Scientist: What surface does this nanobody cover on its target, a bacterial DUF5615 domain-containing protein? Here are the sequences.

Target: MKLLFDHNLSHRLLHALQSEYPDSQHVRNIGLAEASDEAIWRHAIQQGFTIITKDADFHQRSFLFGHPPKVVWIRCGNCSTAAIE

Starting nanobody: QVQLVESGGGLVQPGGSLRLSCVASGFTSDIYFLNWFRQAPGKEREFVAGVISPINLTYYADSVKGRFTVSRDDAKNTVYLQMNSLKPEDTGVYYCKRVDIETGDALWGQGTQVTVSS

The predicted pose of the binder on its target:
Amino acid sequence: MKLLFDHNLSHRLLHALQSEYPDSQHVRNIGLAEASDEAIWRHAIQQGFTIITKDADFHQRSFLFGHPPKVVWIRCGNCSTAAIE
Amino acid sequence: QVQLVESGGGLVQPGGSLRLSCVASGFTSDIYFLNWFRQAPGKEREFVAGVISPINLTYYADSVKGRFTVSRDDAKNTVYLQMNSLKPEDTGVYYCKRVDIETGDALWGQGTQVTVSS
Repeated sequence: MKLLFDHNLSHRLLHALQSEYPDSQHVRNIGLAEASDEAIWRHAIQQGFTIITKDADFHQRSFLFGHPPKVVWIRCGNCSTAAIE
Repeated sequence: QVQLVESGGGLVQPGGSLRLSCVASGFTSDIYFLNWFRQAPGKEREFVAGVISPINLTYYADSVKGRFTVSRDDAKNTVYLQMNSLKPEDTGVYYCKRVDIETGDALWGQGTQVTVSS
């Protein structure tokens, strides 16, 4: 499983999860830090990423367009995290 | 003061079952990866199985898929690894690793020995 971390999440996650998810990326490391949500979404489809995000927009896209890509949506530090498939 | 403590290892015959526990204490976040690794003598530590909390998204190494199951008991702050149909190649020290999703901070347990032999 390949993970794509949104810019709202720590870049340190890549290092911490390197053994488990060696092909995972952060949007900053692949030149998508300032990319639109649409560009990130299309990249995740093309490269087979699961998006990990705090951004409601990716959750809403998953609801409207389905998967791929799978989205793990983190609403806030005190809220439940919801996975979309 | 944060800790992860594995338990439940032991000696078992091929085809047998064990359940490992990873008990967490002192953590303030409930949004994390909890991953099981194992290390056989003379080999590198390898990923086995994991879960993303609180959503219960599980994932498995191909070598254990269908035989191992990860589960959580949030009331006990415990993640389990149920190991069925054990094989000699499953022998090793099993570690749990917790990665906080918000910070990227990682912590390892000390490990529990699993030996599968006839």

Colleague: It covers a helix and neighbouring strands. The target's Leu3, Leu17, Val72 and Ile74 offer hydrophobic surface, while its Arg12, Glu20 and Lys54 supply charges. All structures and binding effects here are computed, not measured.

Scientist: The first candidate changes the binder's Ile31 to Leu and Asn35 to Arg, both in CDR1. What happens?

Colleague: Predicted affinity is much lower. Originally, Ile31 rests against target Ile74 and Asn35 hydrogen-bonds to target Glu20, but the mutant cannot be placed reliably. Arginine may be too long despite its complementary charge, though neither mutation is tested alone.

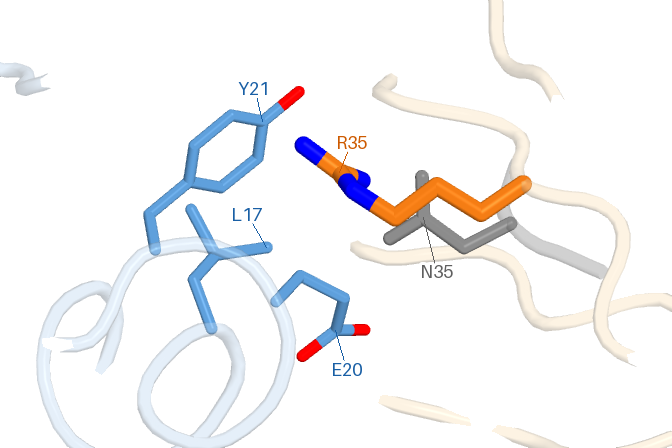
Asn35 to Arg, with the old side chain gray, the new one orange, and target Leu17, Glu20 and Tyr21 blue. Each close-up shows one of several predicted models, with close polar atoms joined by dashes; a bond that most other predictions lack is treated as absent in the text.

Scientist: What about Thr103 to Ser with Asp105 to Glu, in CDR3?

Colleague: The pair is predicted to be harmless, but only improvements are kept. Position 103 loses its backbone hydrogen bonds to target Ser10 and Arg12, and position 105 its salt bridge to that arginine. New contacts elsewhere, with target Met1 and Phe5, may compensate.

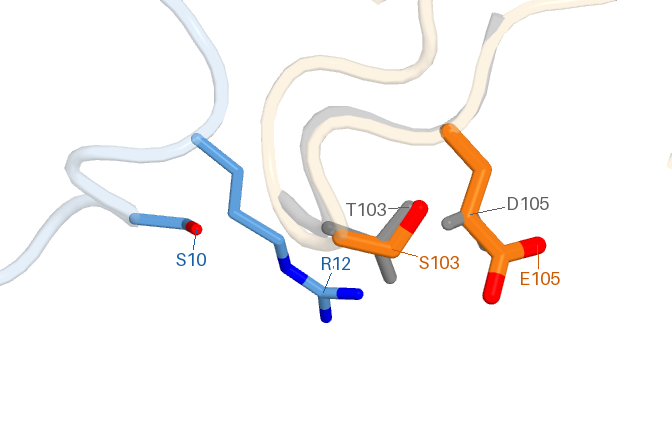
Thr103 to Ser and Asp105 to Glu, beside target Ser10 and Arg12.

Scientist: And Ile55 to Val in CDR2, with Gly104 to Phe in CDR3?

Colleague: Predicted affinity is about the same. Valine keeps isoleucine's contact with target Val72. Phenylalanine lies against target Ser10, Arg12 and Leu13, which glycine only grazes, but the binder's Thr103 and Asp105 lose their polar contacts, perhaps cancelling the gain.

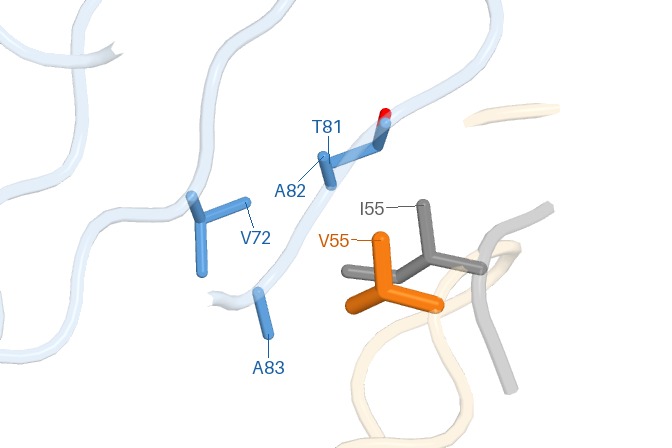
Ile55 to Val, near target Val72, Thr81 and Ala82.

Scientist: How about Pro54 to Leu in CDR2 and Lys97 to Arg in CDR3?

Colleague: This is predicted to diminish binding. Pro54 has no stable contact, whereas Lys97 forms a salt bridge with target Glu20 and a hydrogen bond to the backbone of target Ala16. No dependable bound structure emerges, so either altered loop shape or the bulkier charged group could be responsible.

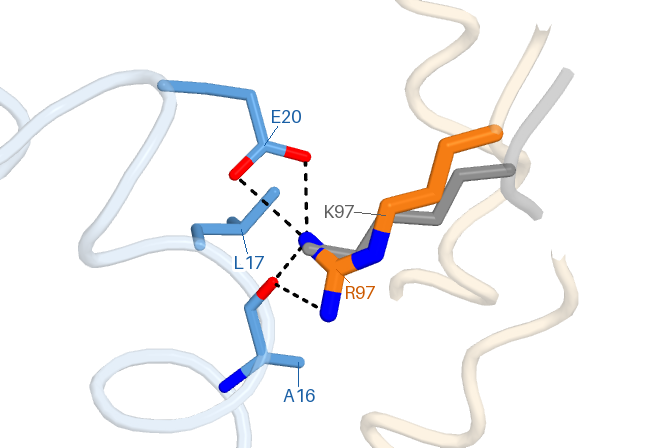
Lys97 to Arg, beside target Ala16, Leu17 and Glu20.

Scientist: Suppose Asn35 to Arg comes with Leu57 to Ile, in CDR2?

Colleague: The predicted effect is strongly negative, and the binding mode is uncertain. Leu57 originally just brushes target Val72. Both candidates carrying Arg35 fare badly, which suggests, without proving, that it fits poorly beside target Glu20.

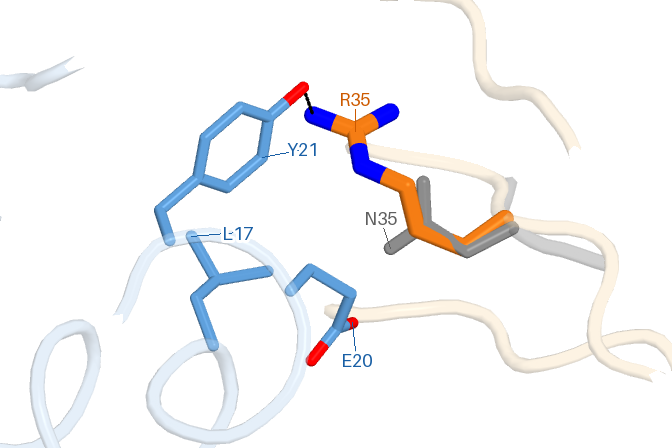
Asn35 to Arg, near target Leu17, Glu20 and Tyr21.

Scientist: What about Phe33 to Leu, in CDR1, with Leu57 to Tyr?

Colleague: That is predicted to be very harmful. Phe33 normally nestles among target Leu3, Leu17 and Tyr21. Leucine may underfill that space, or tyrosine may crowd position 57, but there is no trustworthy complex to inspect.

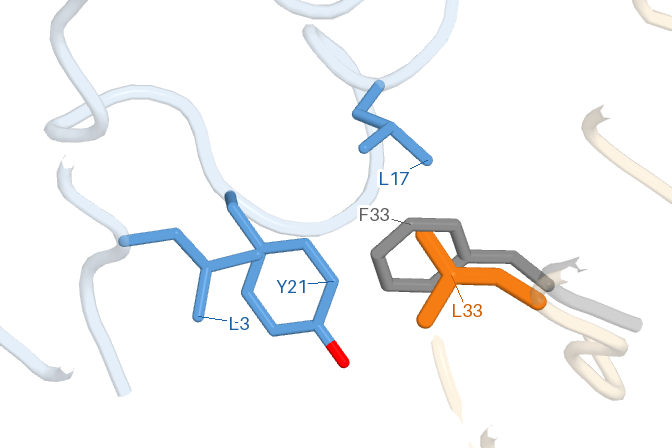
Phe33 to Leu, among target Leu3, Leu17 and Tyr21.

Scientist: And Gly104 to Ala alone?

Colleague: Predicted affinity is higher, so this replaces the starting nanobody as the best design so far. Alanine settles against target Arg12 and Leu13, and the binder's Leu57 and Tyr59 gain contacts with target Met1. A hydrogen bond to target Ser10 and the salt bridge to target Arg12 disappear. The methyl group plausibly adds packing and restrains the loop without phenylalanine's bulk.

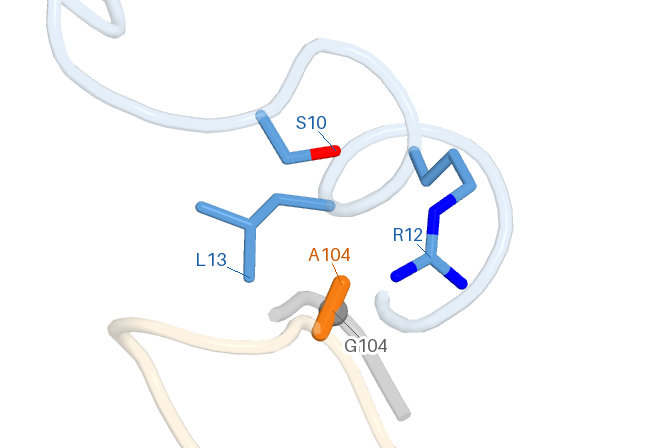
Gly104 to Ala, beside target Ser10, Arg12 and Leu13.

Scientist: Building on that, what does Lys97 to Met do?

Colleague: It is predicted to diminish binding sharply, leaving no convincing placement. Methionine is similarly long but uncharged, and cannot reproduce lysine's bonds to target Glu20 and Ala16. That points to the charged tip as the important part.

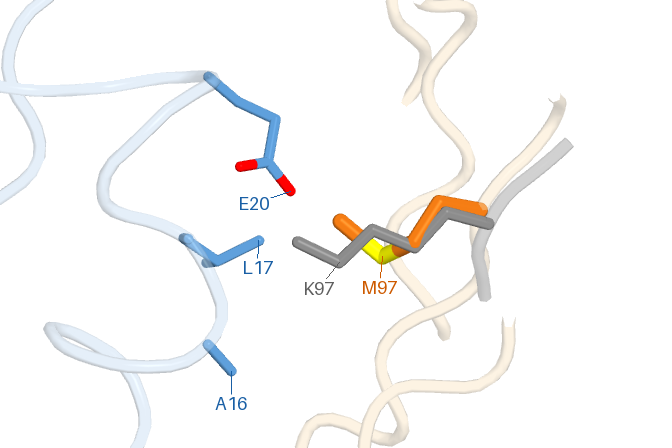
Lys97 to Met, near target Ala16, Leu17 and Glu20.

Scientist: How about Leu57 to Met with Ile101 to Trp, in CDR3?

Colleague: The predicted effect is negative. Methionine preserves the contact with target Met1, and tryptophan extends beyond target Ile74 to its neighbours Ile52 and Val72. The binder's Asp105 regains its salt bridge, while its Ile55 leaves target Ala82. These contacts don't readily explain the decline.

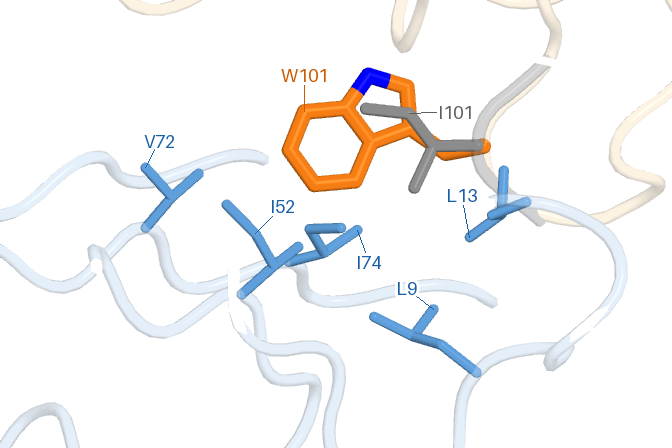
Ile101 to Trp, among target Ile52, Val72 and Ile74.

Scientist: And Ile31 to Asn, with Ala106 to Val in CDR3?

Colleague: Together they are predicted to boost binding, and both carry forward. Asn31 keeps contact with target Ile74 but not Cys79. Valine reaches target Ala16, where alanine has no lasting contact, and binder Ile101 picks up target Leu9. Better hydrophobic coverage may help, though neither mutation can take sole credit.

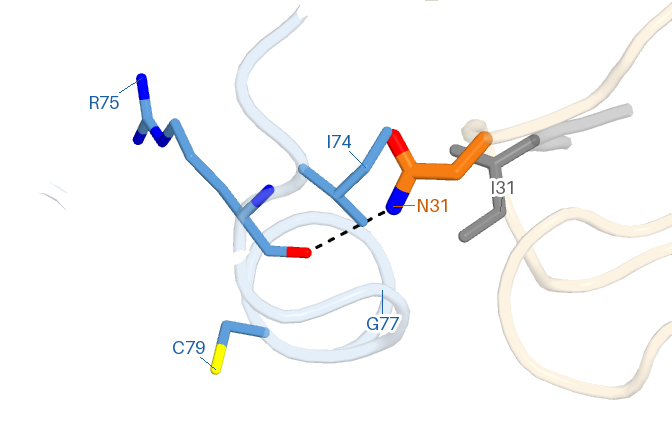
Ile31 to Asn, near target Ile74, Arg75, Gly77 and Cys79.

Scientist: What does Asn56 to Gly do in CDR2?

Colleague: Its predicted effect is neutral, so it is set aside. Neither residue engages the target consistently.

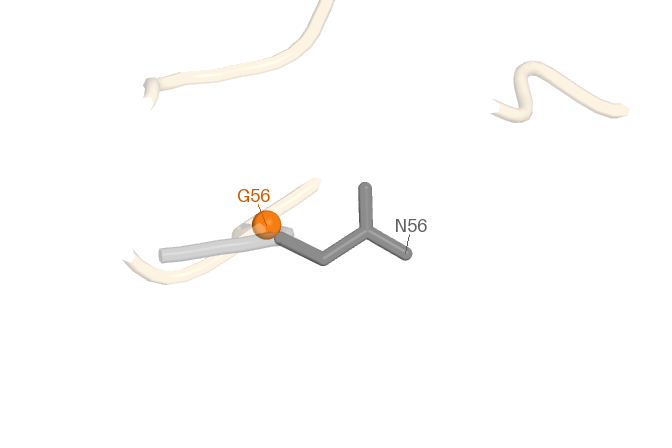
Asn56 to Gly, with no target residue close enough to draw.

Scientist: And Ile101 to Lys?

Colleague: Predicted affinity is lower. Lysine still meets target Ile74 but loses target Leu9, while the binder's Asn31 and Phe33 lose contact with target Ile74 and Tyr21, respectively. A charge probably suits this hydrophobic patch poorly.

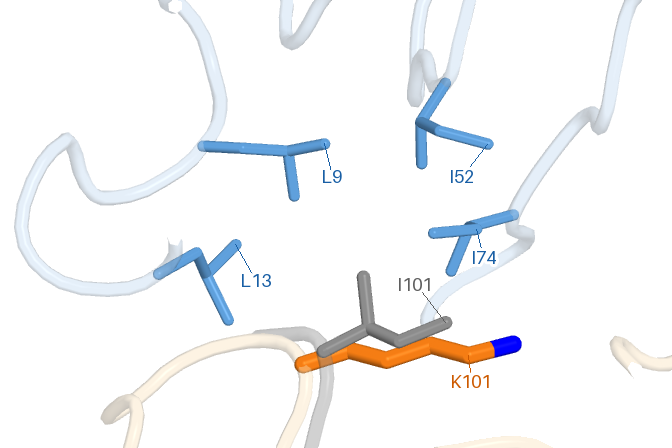
Ile101 to Lys, among target Leu9, Leu13, Ile52 and Ile74.

Scientist: What about Asn35 to Ala?

Colleague: It is predicted to be harmless, though it isn't adopted. Alanine gives up the hydrogen bond and hardly reaches target Glu20, so that bond appears dispensable.

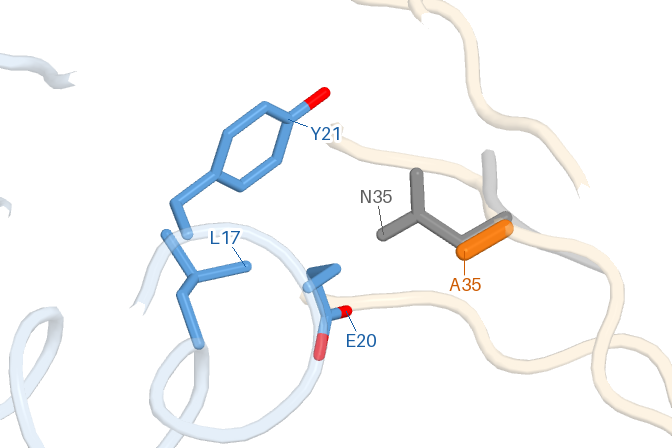
Asn35 to Ala, beside target Leu17, Glu20 and Tyr21.

Scientist: How do Tyr59 to Lys, in CDR2, and Lys97 to Thr fare?

Colleague: They are predicted to be harmful. Lys59 stays against target Tyr21 and bonds to the backbone of target Glu20, but loses tyrosine's hold on target Met1. Threonine makes neither of Lys97's polar bonds. Losing those fits the methionine result, although both mutations may contribute.

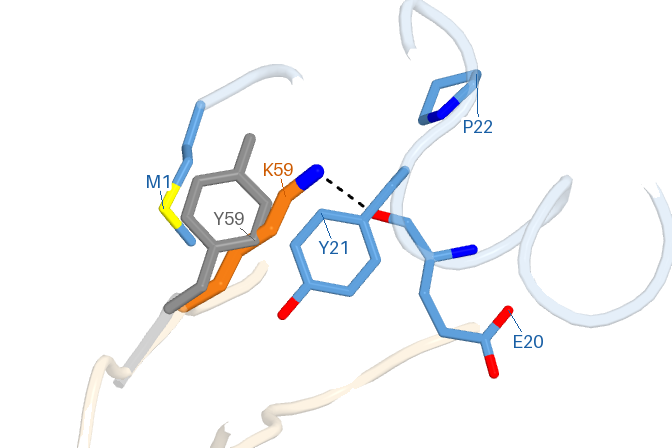
Tyr59 to Lys, near target Met1, Glu20 and Tyr21.

Scientist: And Ile55 to Tyr?

Colleague: Predicted affinity is essentially unchanged, so isoleucine stays. Tyrosine retains target Val72 and adds packing and a hydrogen bond to the backbone at target Trp73. Extra contacts need not bring a net gain.

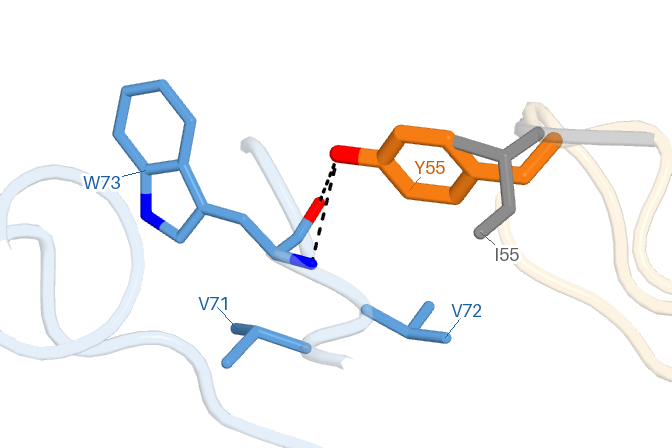
Ile55 to Tyr, beside target Val71, Val72 and Trp73.

Scientist: What if Asn56 to Gly accompanies Asp100 to Glu, in CDR3?

Colleague: The predicted effect is positive, and both join the best design so far. Position 56 remains free of stable contacts, position 100 still only skims target Leu13, and binder Glu102 loses its salt bridge to target Lys54. Since Gly56 alone is neutral, Glu100 or the combination seems responsible, but the contacts don't show why.

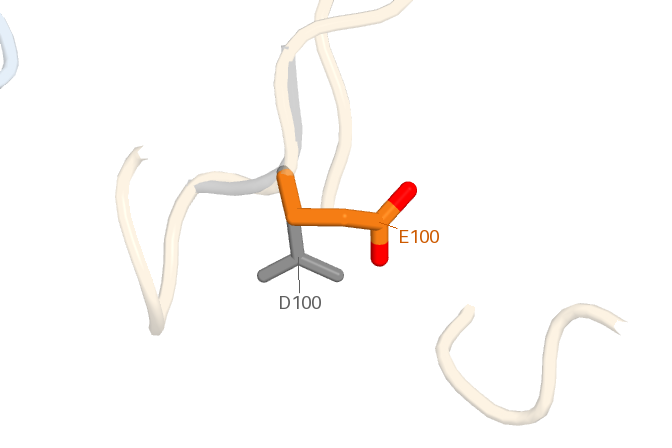
Asp100 to Glu, with no target residue near enough to show.

Scientist: What about Ile55 to Gly?

Colleague: It is predicted to be helpful, and is kept. Position 55 lets go of target Val72, but binder Pro54 now lies against target Val72 and Ile74. Binder Glu102 trades contact with that isoleucine for its former salt bridge. As valine and tyrosine bring no evident gain here, glycine's flexibility may be what lets the loop settle.

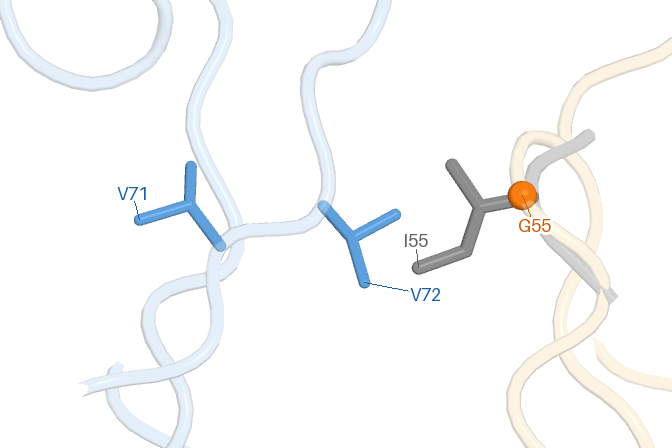
Ile55 to Gly, near target Val71 and Val72.

Scientist: And Asn31 to Tyr with Ile101 to Leu?

Colleague: Predicted affinity is lower, so neither is retained. Like asparagine, tyrosine touches target Ile74 and bonds to the backbone of target Arg75. Leucine keeps target Ile74 but misses Leu9, and binder Leu57 loses target Lys70. Isoleucine's branching may fit better, though tyrosine could share the blame.

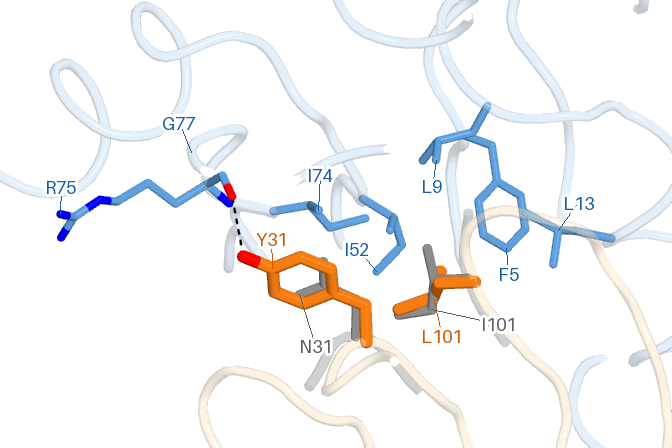
Asn31 to Tyr and Ile101 to Leu, near target Leu9, Ile74 and Arg75.

Scientist: Which design comes out best overall?

Colleague: The one carrying Ile31 to Asn, Ile55 to Gly, Asn56 to Gly, Asp100 to Glu, Gly104 to Ala and Ala106 to Val. Its predicted affinity is much higher than the starting nanobody's, and its interface is modelled with confidence.

Its sequence: QVQLVESGGGLVQPGGSLRLSCVASGFTSDNYFLNWFRQAPGKEREFVAGVISPGGLTYYADSVKGRFTVSRDDAKNTVYLQMNSLKPEDTGVYYCKRVEIETADVLWGQGTQVTVSS

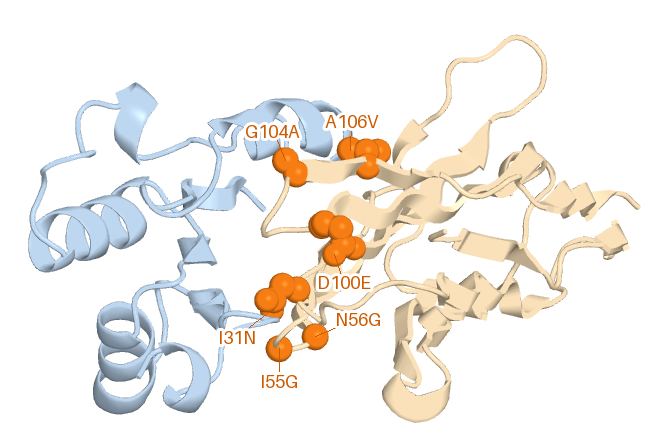
The final complex, with the target pale blue, the binder pale orange and the mutated side chains as orange spheres.

Scientist: So what does this target want from a binder?

Colleague: The predictions favor lysine at binder position 97, pairing with target Glu20, which the framework's Phe37 and Phe47 also contact. They favor keeping the binder's aromatic Phe33 and Tyr59 around target Tyr21, although those positions change only in paired mutations, and its Ile101 between target Leu9 and Ile74.

Along the target helix, the preferred design uses compact hydrophobic side chains at 99, 104 and 106. Over the strands, glycine at 55 appears to let the binder's Pro54 do the packing. Position 35 accepts asparagine or alanine.

The predictions argue against removing the charge at 97 or introducing lysine at 101 and, less certainly, against arginine at 35 or 97 and tryptophan at 101.